Side-chain recognition between a nanobody and a PemK/MazF family toxin

The target, an archaeal toxin from a type II toxin-antitoxin system: MIIMSKPKFVEGDIVYCHLPKKEKAEFMENKLSLLLIKRSYGNFNVCRITKKLWKGVLTFKITNEDLEEGKLKAIPSYVVLEDIFTVNERRFSKRKKGKLKENVLDKIKEEIRKSIV

The starting nanobody: QVQLVESGGGLVQAGGSLKVSCAASGRPYLLIAVAWFRQAPGKEREFVSGIFLGIFLVYADSVKGRFTISRDNTKNTVSLQMDSLKPEDTAVYYCAAKDSGIARMSNPEKYQYWGQGTQVTVSS

Structure prediction before any mutation:
Amino acid sequence: MIIMSKPKFVEGDIVYCHLPKKEKAEFMENKLSLLLIKRSYGNFNVCRITKKLWKGVLTFKITNEDLEEGKLKAIPSYVVLEDIFTVNERRFSKRKKGKLKENVLDKIKEEIRKSIV
Amino acid sequence: QVQLVESGGGLVQAGGSLKVSCAASGRPYLLIAVAWFRQAPGKEREFVSGIFLGIFLVYADSVKGRFTISRDNTKNTVSLQMDSLKPEDTAVYYCAAKDSGIARMSNPEKYQYWGQGTQVTVSS
Repeated sequence: MIIMSKPKFVEGDIVYCHLPKKEKAEFMENKLSLLLIKRSYGNFNVCRITKKLWKGVLTFKITNEDLEEGKLKAIPSYVVLEDIFTVNERRFSKRKKGKLKENVLDKIKEEIRKSIV
Repeated sequence: QVQLVESGGGLVQAGGSLKVSCAASGRPYLLIAVAWFRQAPGKEREFVSGIFLGIFLVYADSVKGRFTISRDNTKNTVSLQMDSLKPEDTAVYYCAAKDSGIARMSNPEKYQYWGQGTQVTVSS
């Protein structure tokens, strides 16, 4: 009998991972990131989470009340919606650092929908 | 690391329909967006429609209700069904894609990968 394990990472999870810079030879190391959309082959579309509010950058503010699991070190934190990456789950921290409530993740997706045209 | 090839262009009378397709090869799993742009003679390349993160379907106002974008994951193909075609839809249609960046899809300068284009001509 094959025992089906649950997925290690799912949409809404918060992890650390390295994010590529626009110049593809460099990485932003060990950045707190939200798993936004699961893609094929263990890939996810991810958004960076930052403690700094950058002028003119579309962000979504989160606090610990928005988390289902874990705690943010910086309150508030900001999900950066204007810079989205594809990252394979093999590059994630071994443990997730938190998880957004499902309704909060849905609000983030709706904010992205409003901004894409 | 991604190659895009358009197909399905041609000549059609006004009111008619045409489907253009964009086949992606290489490493298409890296893409965050695939979009159609078009360029008529003497005009700048303009956004037509796109798919963002595989789930957000987007249309320019000028084509809403007439064009339908879809994807086939098994063939790594994005298609644009164009109905109720008008002479002003005449253009070269380009498939474009990007593997990172902002959510806004309308700026052609943000796309790294481009096909060669396929001509769509709508006669009156």

The site spans a helix, several strands and nearby loops of the target. Its nonpolar residues include I37, I84, F85, I112, I116 and V117, and its charged ones K22, R39, E82 and D83. The nanobody approaches with its three binding loops, CDR1, CDR2 and CDR3. Numbering is sequential along each chain, without an antibody scheme.

All structures and binding effects here are computed estimates that would need confirming by experiment. Each round changes the incumbent, the best binder so far, at several positions at once, so explanations are inferences.

1. Changing I to Q at position 32, F to D at 56 and S to I at 100 gives a binder predicted to be far looser than the starting design. No reliable bound arrangement emerges. In CDR2, F56 had rested on target K109, I112, R113 and I116, a broad surface that a short, charged aspartate is unlikely to cover.

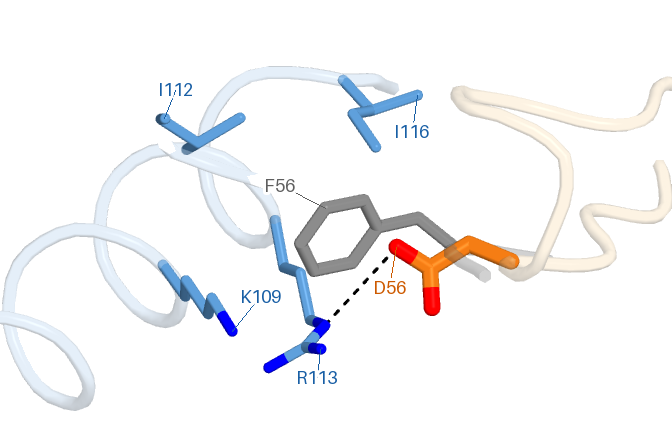
F to D at position 56 beside target K109, I112, R113 and I116, with the old side chain gray, the new one orange and target residues blue. Dashes in these pictures mark polar contacts in a single prediction; the description keeps to bonds found in a majority of the models.

2. Here is what Y to I at position 29, L to G at 53 and F to W at 56 do: they sharply lower predicted affinity. The model again cannot place the binder with confidence. Glycine removes the side chain that lay against target I37, N45 and I84, plausibly leaving a hollow. Position 29 also gives up the ring that met target Y41, and tryptophan needs more room at 56.

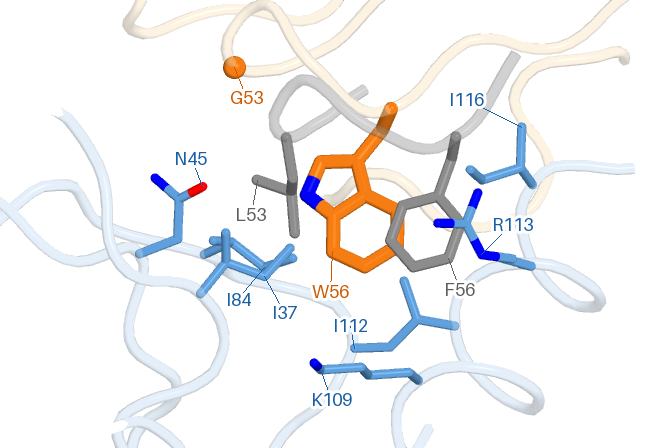
F to W at 56 and L to G at 53, with target I37, I84, I112 and I116.

3. Introduced into the incumbent, L to H at position 30, I to M at 32 and F to A at 52 produce a loss in predicted binding. The F52 ring in CDR2 had spanned target I84, I112 and I116; alanine only grazes I116. In CDR1, H30 loses the backbone hydrogen bond to target T86, while M32 remains peripheral.

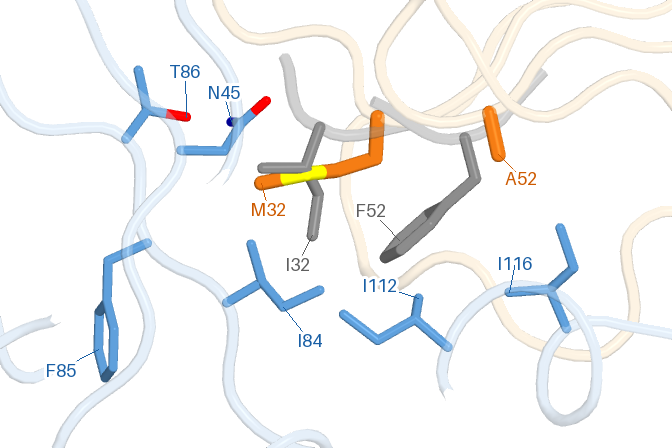
F to A at 52 and I to M at 32, with target I84, T86, I112 and I116.

4. With G to R at position 54, D to G at 99 and G to E at 101, the binder is expected to hold the target more loosely. R54 hydrogen-bonds to target S40 but brings positive charge next to target R39. In CDR3, E101 sits near the acidic target pair E82 and D83, and the backbone bond to target I84 shifts from position 101 to 100. Repulsion may contribute at both places.

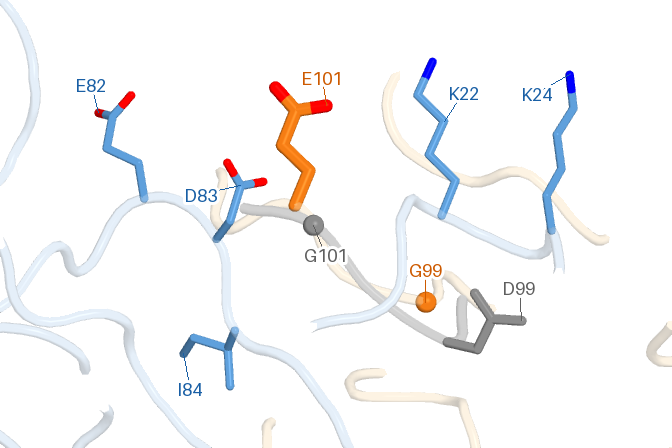
G to E at 101 and D to G at 99, near target E82, D83 and I84.

5. Once I to V at position 55, S to Y at 100 and Q to D at 112 are introduced, the predicted interaction strengthens greatly. Where serine hardly reached the target, Y100 lies against its K22, D83 and F85 and hydrogen-bonds to D83. Binder D112 adds a salt bridge to target K22. These gains in CDR3 apparently outweigh a lighter touch on target I37 from V55 and lost CDR1 backbone bonds. This variant becomes the incumbent.

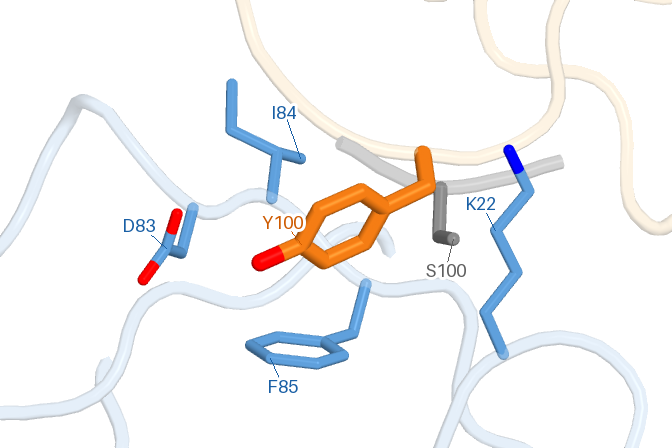
S to Y at 100, with target K22, D83 and F85.

6. Changing I to L at position 32, F to I at 52 and A to S at 103 makes for much looser predicted binding. L32 settles against target I84, but I52 keeps only I116 of the ring's former partners, and binder Y100 slips from target D83 and F85. A nonpolar side chain alone seems insufficient at 52; shape probably matters too.

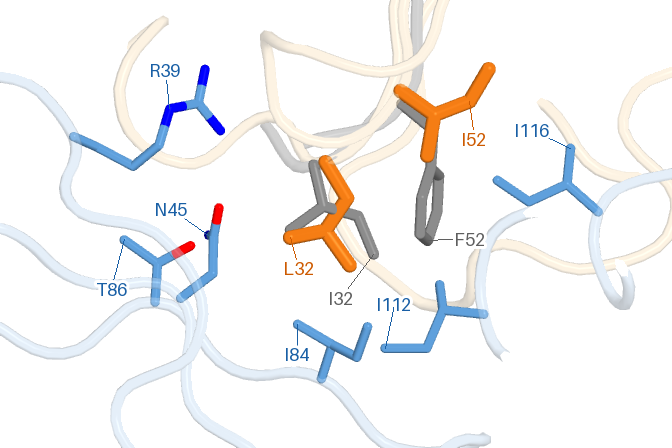
F to I at 52 and I to L at 32, with target I84, I112 and I116.

7. The effect of L to I at position 30, I to D at 32 and V to S at 58 is a steep fall in computed affinity. D32 forms a salt bridge with target R39 and hydrogen bonds with N45 and T86. However, S58 lets go of target I116, and binder F52 leaves target I84 and I112. The polar gains may not repay the lost packing and the cost of stripping water from a carboxylate.

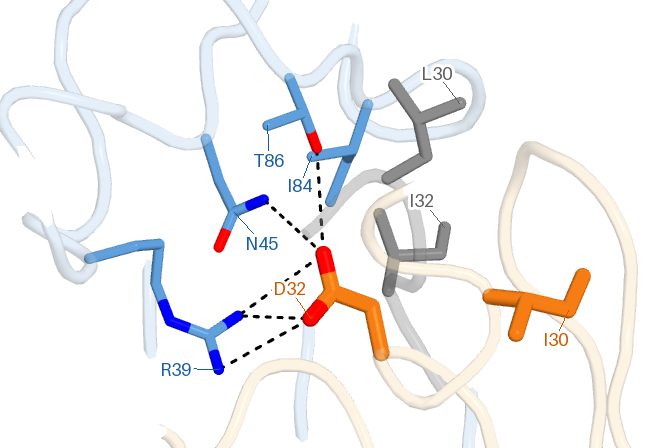
I to D at 32 and L to I at 30, with target R39, N45 and T86.

8. Made in the incumbent, G to T at position 54, V to I at 58 and Y to A at 113 reduce predicted binding. T54 leans on target R39, I58 keeps valine's hold on target I116 and V117, and binder position 113 stays out of steady contact. CDR1 even gains interactions, so the contacts do not explain the loss.

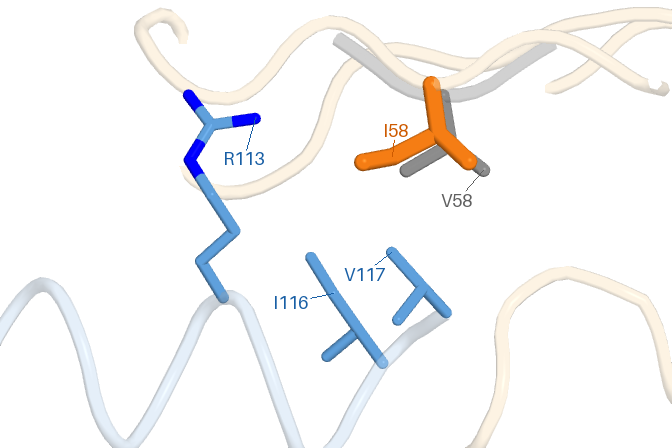
V to I at 58, beside target R113, I116 and V117.

9. With D to S at position 99, G to S at 101 and D to F at 112, the binder is modelled as binding far more loosely. None of these new CDR3 residues keeps steady contact with the target. The salt bridge to target K22 disappears, and binder Y100 loses its hold on target D83, suggesting that its neighbours help position it.

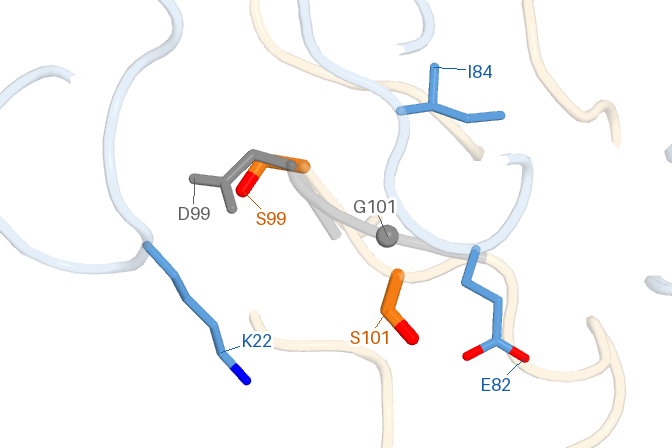
G to S at 101 and D to S at 99, with target K22, E82 and I84.

10. Once Y to N at position 29, L to D at 31 and Y to Q at 100 are introduced, the computed interaction weakens. D31 gains a backbone bond to target R39, while N29 drifts out of contact. Q100 still reaches target K22 but no longer D83 or F85, presumably because glutamine lacks the ring's broad face.

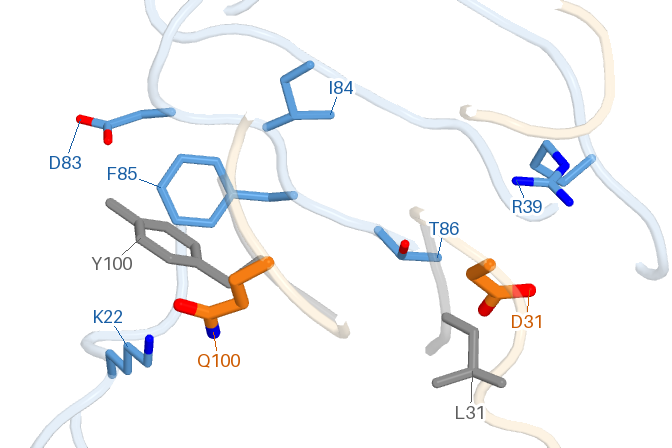
Y to Q at 100 and L to D at 31, with target K22, R39, D83 and F85.

11. Changing G to S at position 101, A to N at 103 and D to Y at 112 leaves the binder far looser by prediction. Y112 exchanges the salt bridge with target K22 for a glancing contact with target E23. S101 and N103 only skim the surface, while binder Y100 loses its hydrogen bond and binder I102 leaves target I112 and I116. The loop appears to sit less snugly.

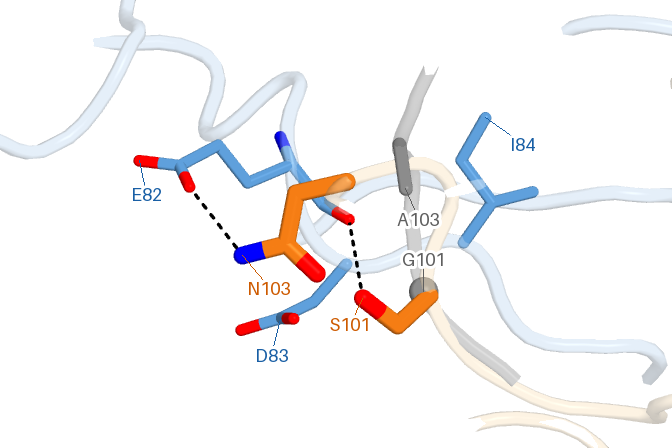
G to S at 101 and A to N at 103, near target E82, D83 and I84.

12. Here is what L to I at position 53, G to R at 101 and A to M at 103 do: they greatly lower expected affinity. I53 retains leucine's target partners, R101 gains a salt bridge to target D83, and M103 loses only slight contacts. This leaves the drop unexplained, although replacing glycine may restrict the shapes CDR3 can adopt.

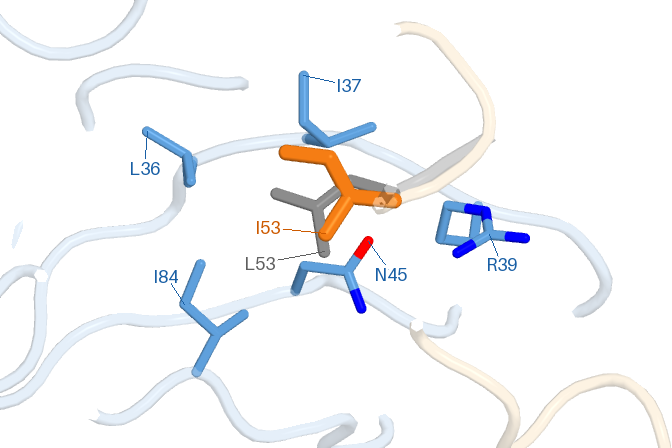
L to I at 53, with target I37, N45 and I84.

13. Introduced into the incumbent, L to I at position 31, L to F at 53 and G to S at 101 produce a large loss in predicted binding. I31 and S101 remain marginal contacts. The larger F53 extends to target I112, but binder F52 loses target I84 and I112, and binder V58 loses target I116. The new ring may crowd its neighbours off the surface.

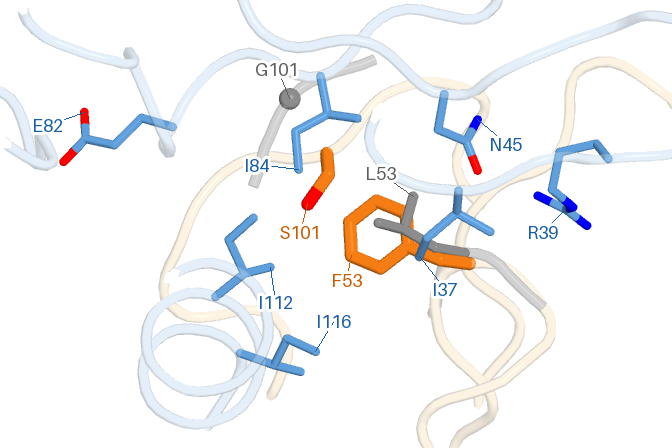
L to F at 53 and G to S at 101, with target I37, I84 and I112.

14. With K to F at position 98, I to L at 102 and P to L at 108, the binder is predicted to hold the target more tightly. L102 keeps the backbone bond and packing with target E82 and trades I112 and I116 for L81, I84 and S115. Leucine's branch, farther from the backbone, may fit this recess better. F98 and L108 make no steady target contact but could influence CDR3's shape. All three are carried forward in the new incumbent.

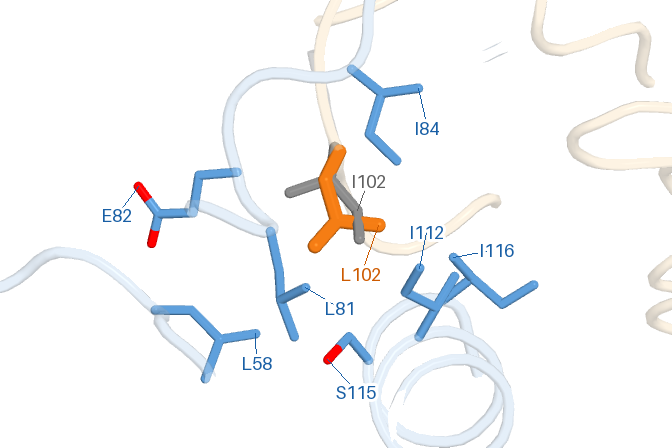
I to L at 102, with target L81, E82, I84 and S115.

15. Once F to P at position 52, F to Y at 56 and Y to I at 100 are introduced, the modelled interaction weakens. Y56 adds a hydrogen bond to the backbone of target K109, but P52 abandons target I84 and I112. I100 touches target P20, K22, K24 and F85, yet has no hydroxyl to offer D83.

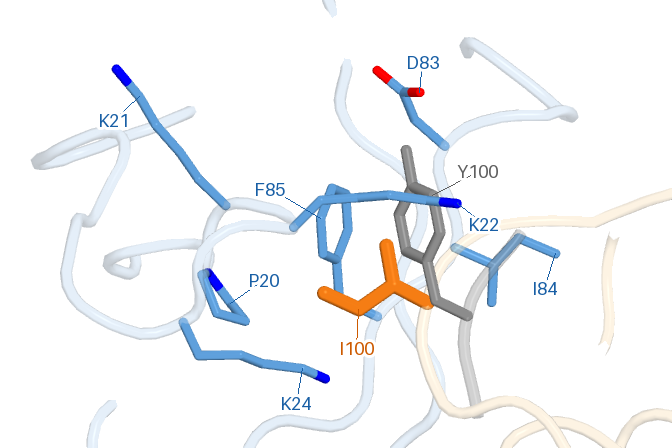
Y to I at 100, with target P20, K22, K24, D83 and F85.

16. Changing Y to F at position 100, L to R at 102 and M to W at 105 yields a much looser predicted complex. F100 keeps target K22 and F85 but loses D83, which pairs with R102 instead. Arginine thereby surrenders leucine's packing. W105 reaches target I84 as binder F52 withdraws from I84 and I112, which suggests competition for space.

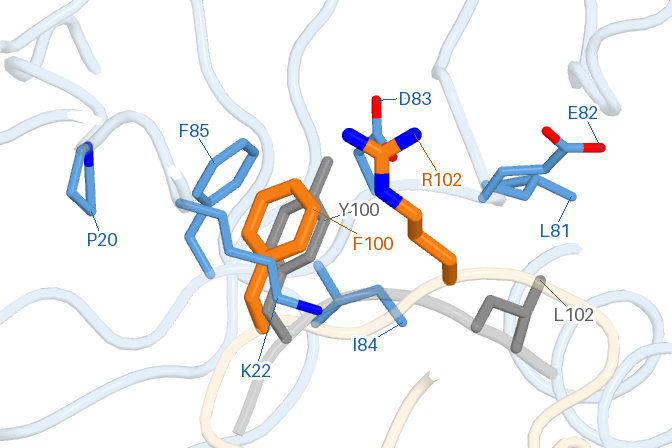
L to R at 102 and Y to F at 100, with target K22, L81, D83 and F85.

17. Together, L to Y at position 30, F to W at 52 and R to I at 104 lower predicted affinity. Y30 gains packing and a backbone bond with target T86, and I104 touches target V117 but forfeits arginine's hydrogen bond there. Despite its size, W52 retains only target I116, suggesting that it cannot sit where phenylalanine does.

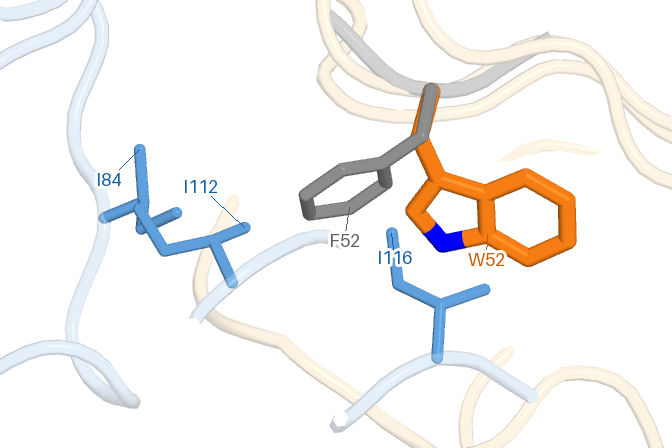
F to W at 52, with target I84, I112 and I116.

The best design is the incumbent from round 14, which carries V55, F98, Y100, L102, L108 and D112. Its interface is modelled with confidence, and it is predicted to bind far better than the start.

Its sequence: QVQLVESGGGLVQAGGSLKVSCAASGRPYLLIAVAWFRQAPGKEREFVSGIFLGVFLVYADSVKGRFTISRDNTKNTVSLQMDSLKPEDTAVYYCAAFDYGLARMSNLEKYDYWGQGTQVTVSS

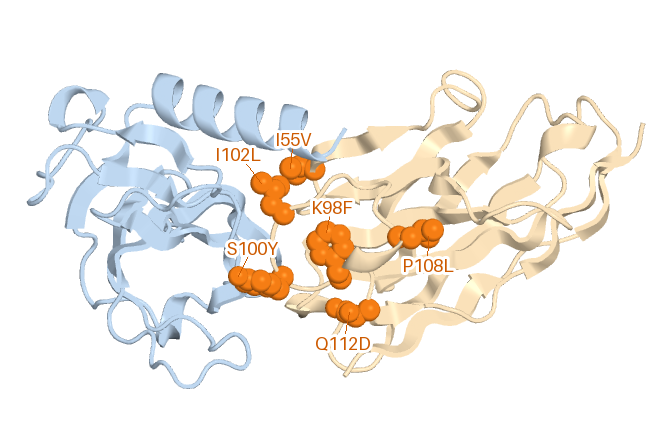
The final complex, with the target pale blue, the binder pale orange and side chains that differ from the start as orange spheres.

The predictions favor a closely fitted nonpolar CDR2: F52 across target I84, I112 and I116, L53 against I37, N45 and I84, F56 along the helix, and V58 on I116 and V117. Every replacement at 52, smaller or larger, covers less of that patch.

In CDR3 they favor tyrosine at 100, with a ring for target K22 and F85 and a hydroxyl for D83, then glycine at 101 and leucine at 102. The backbones of binder G101, L102 and M105 bond to those of target I84, E82 and I116 respectively, and binder R104 bonds to the backbone of target V117. Aspartate at binder position 112 is probably worth keeping near target K22, though that salt bridge is not among the final model's main contacts.

Although no change is tested alone, the predictions argue against adding a side chain at 101, crowding F52 with bulky neighbours, placing like charges together, and trading nonpolar packing for a new salt bridge.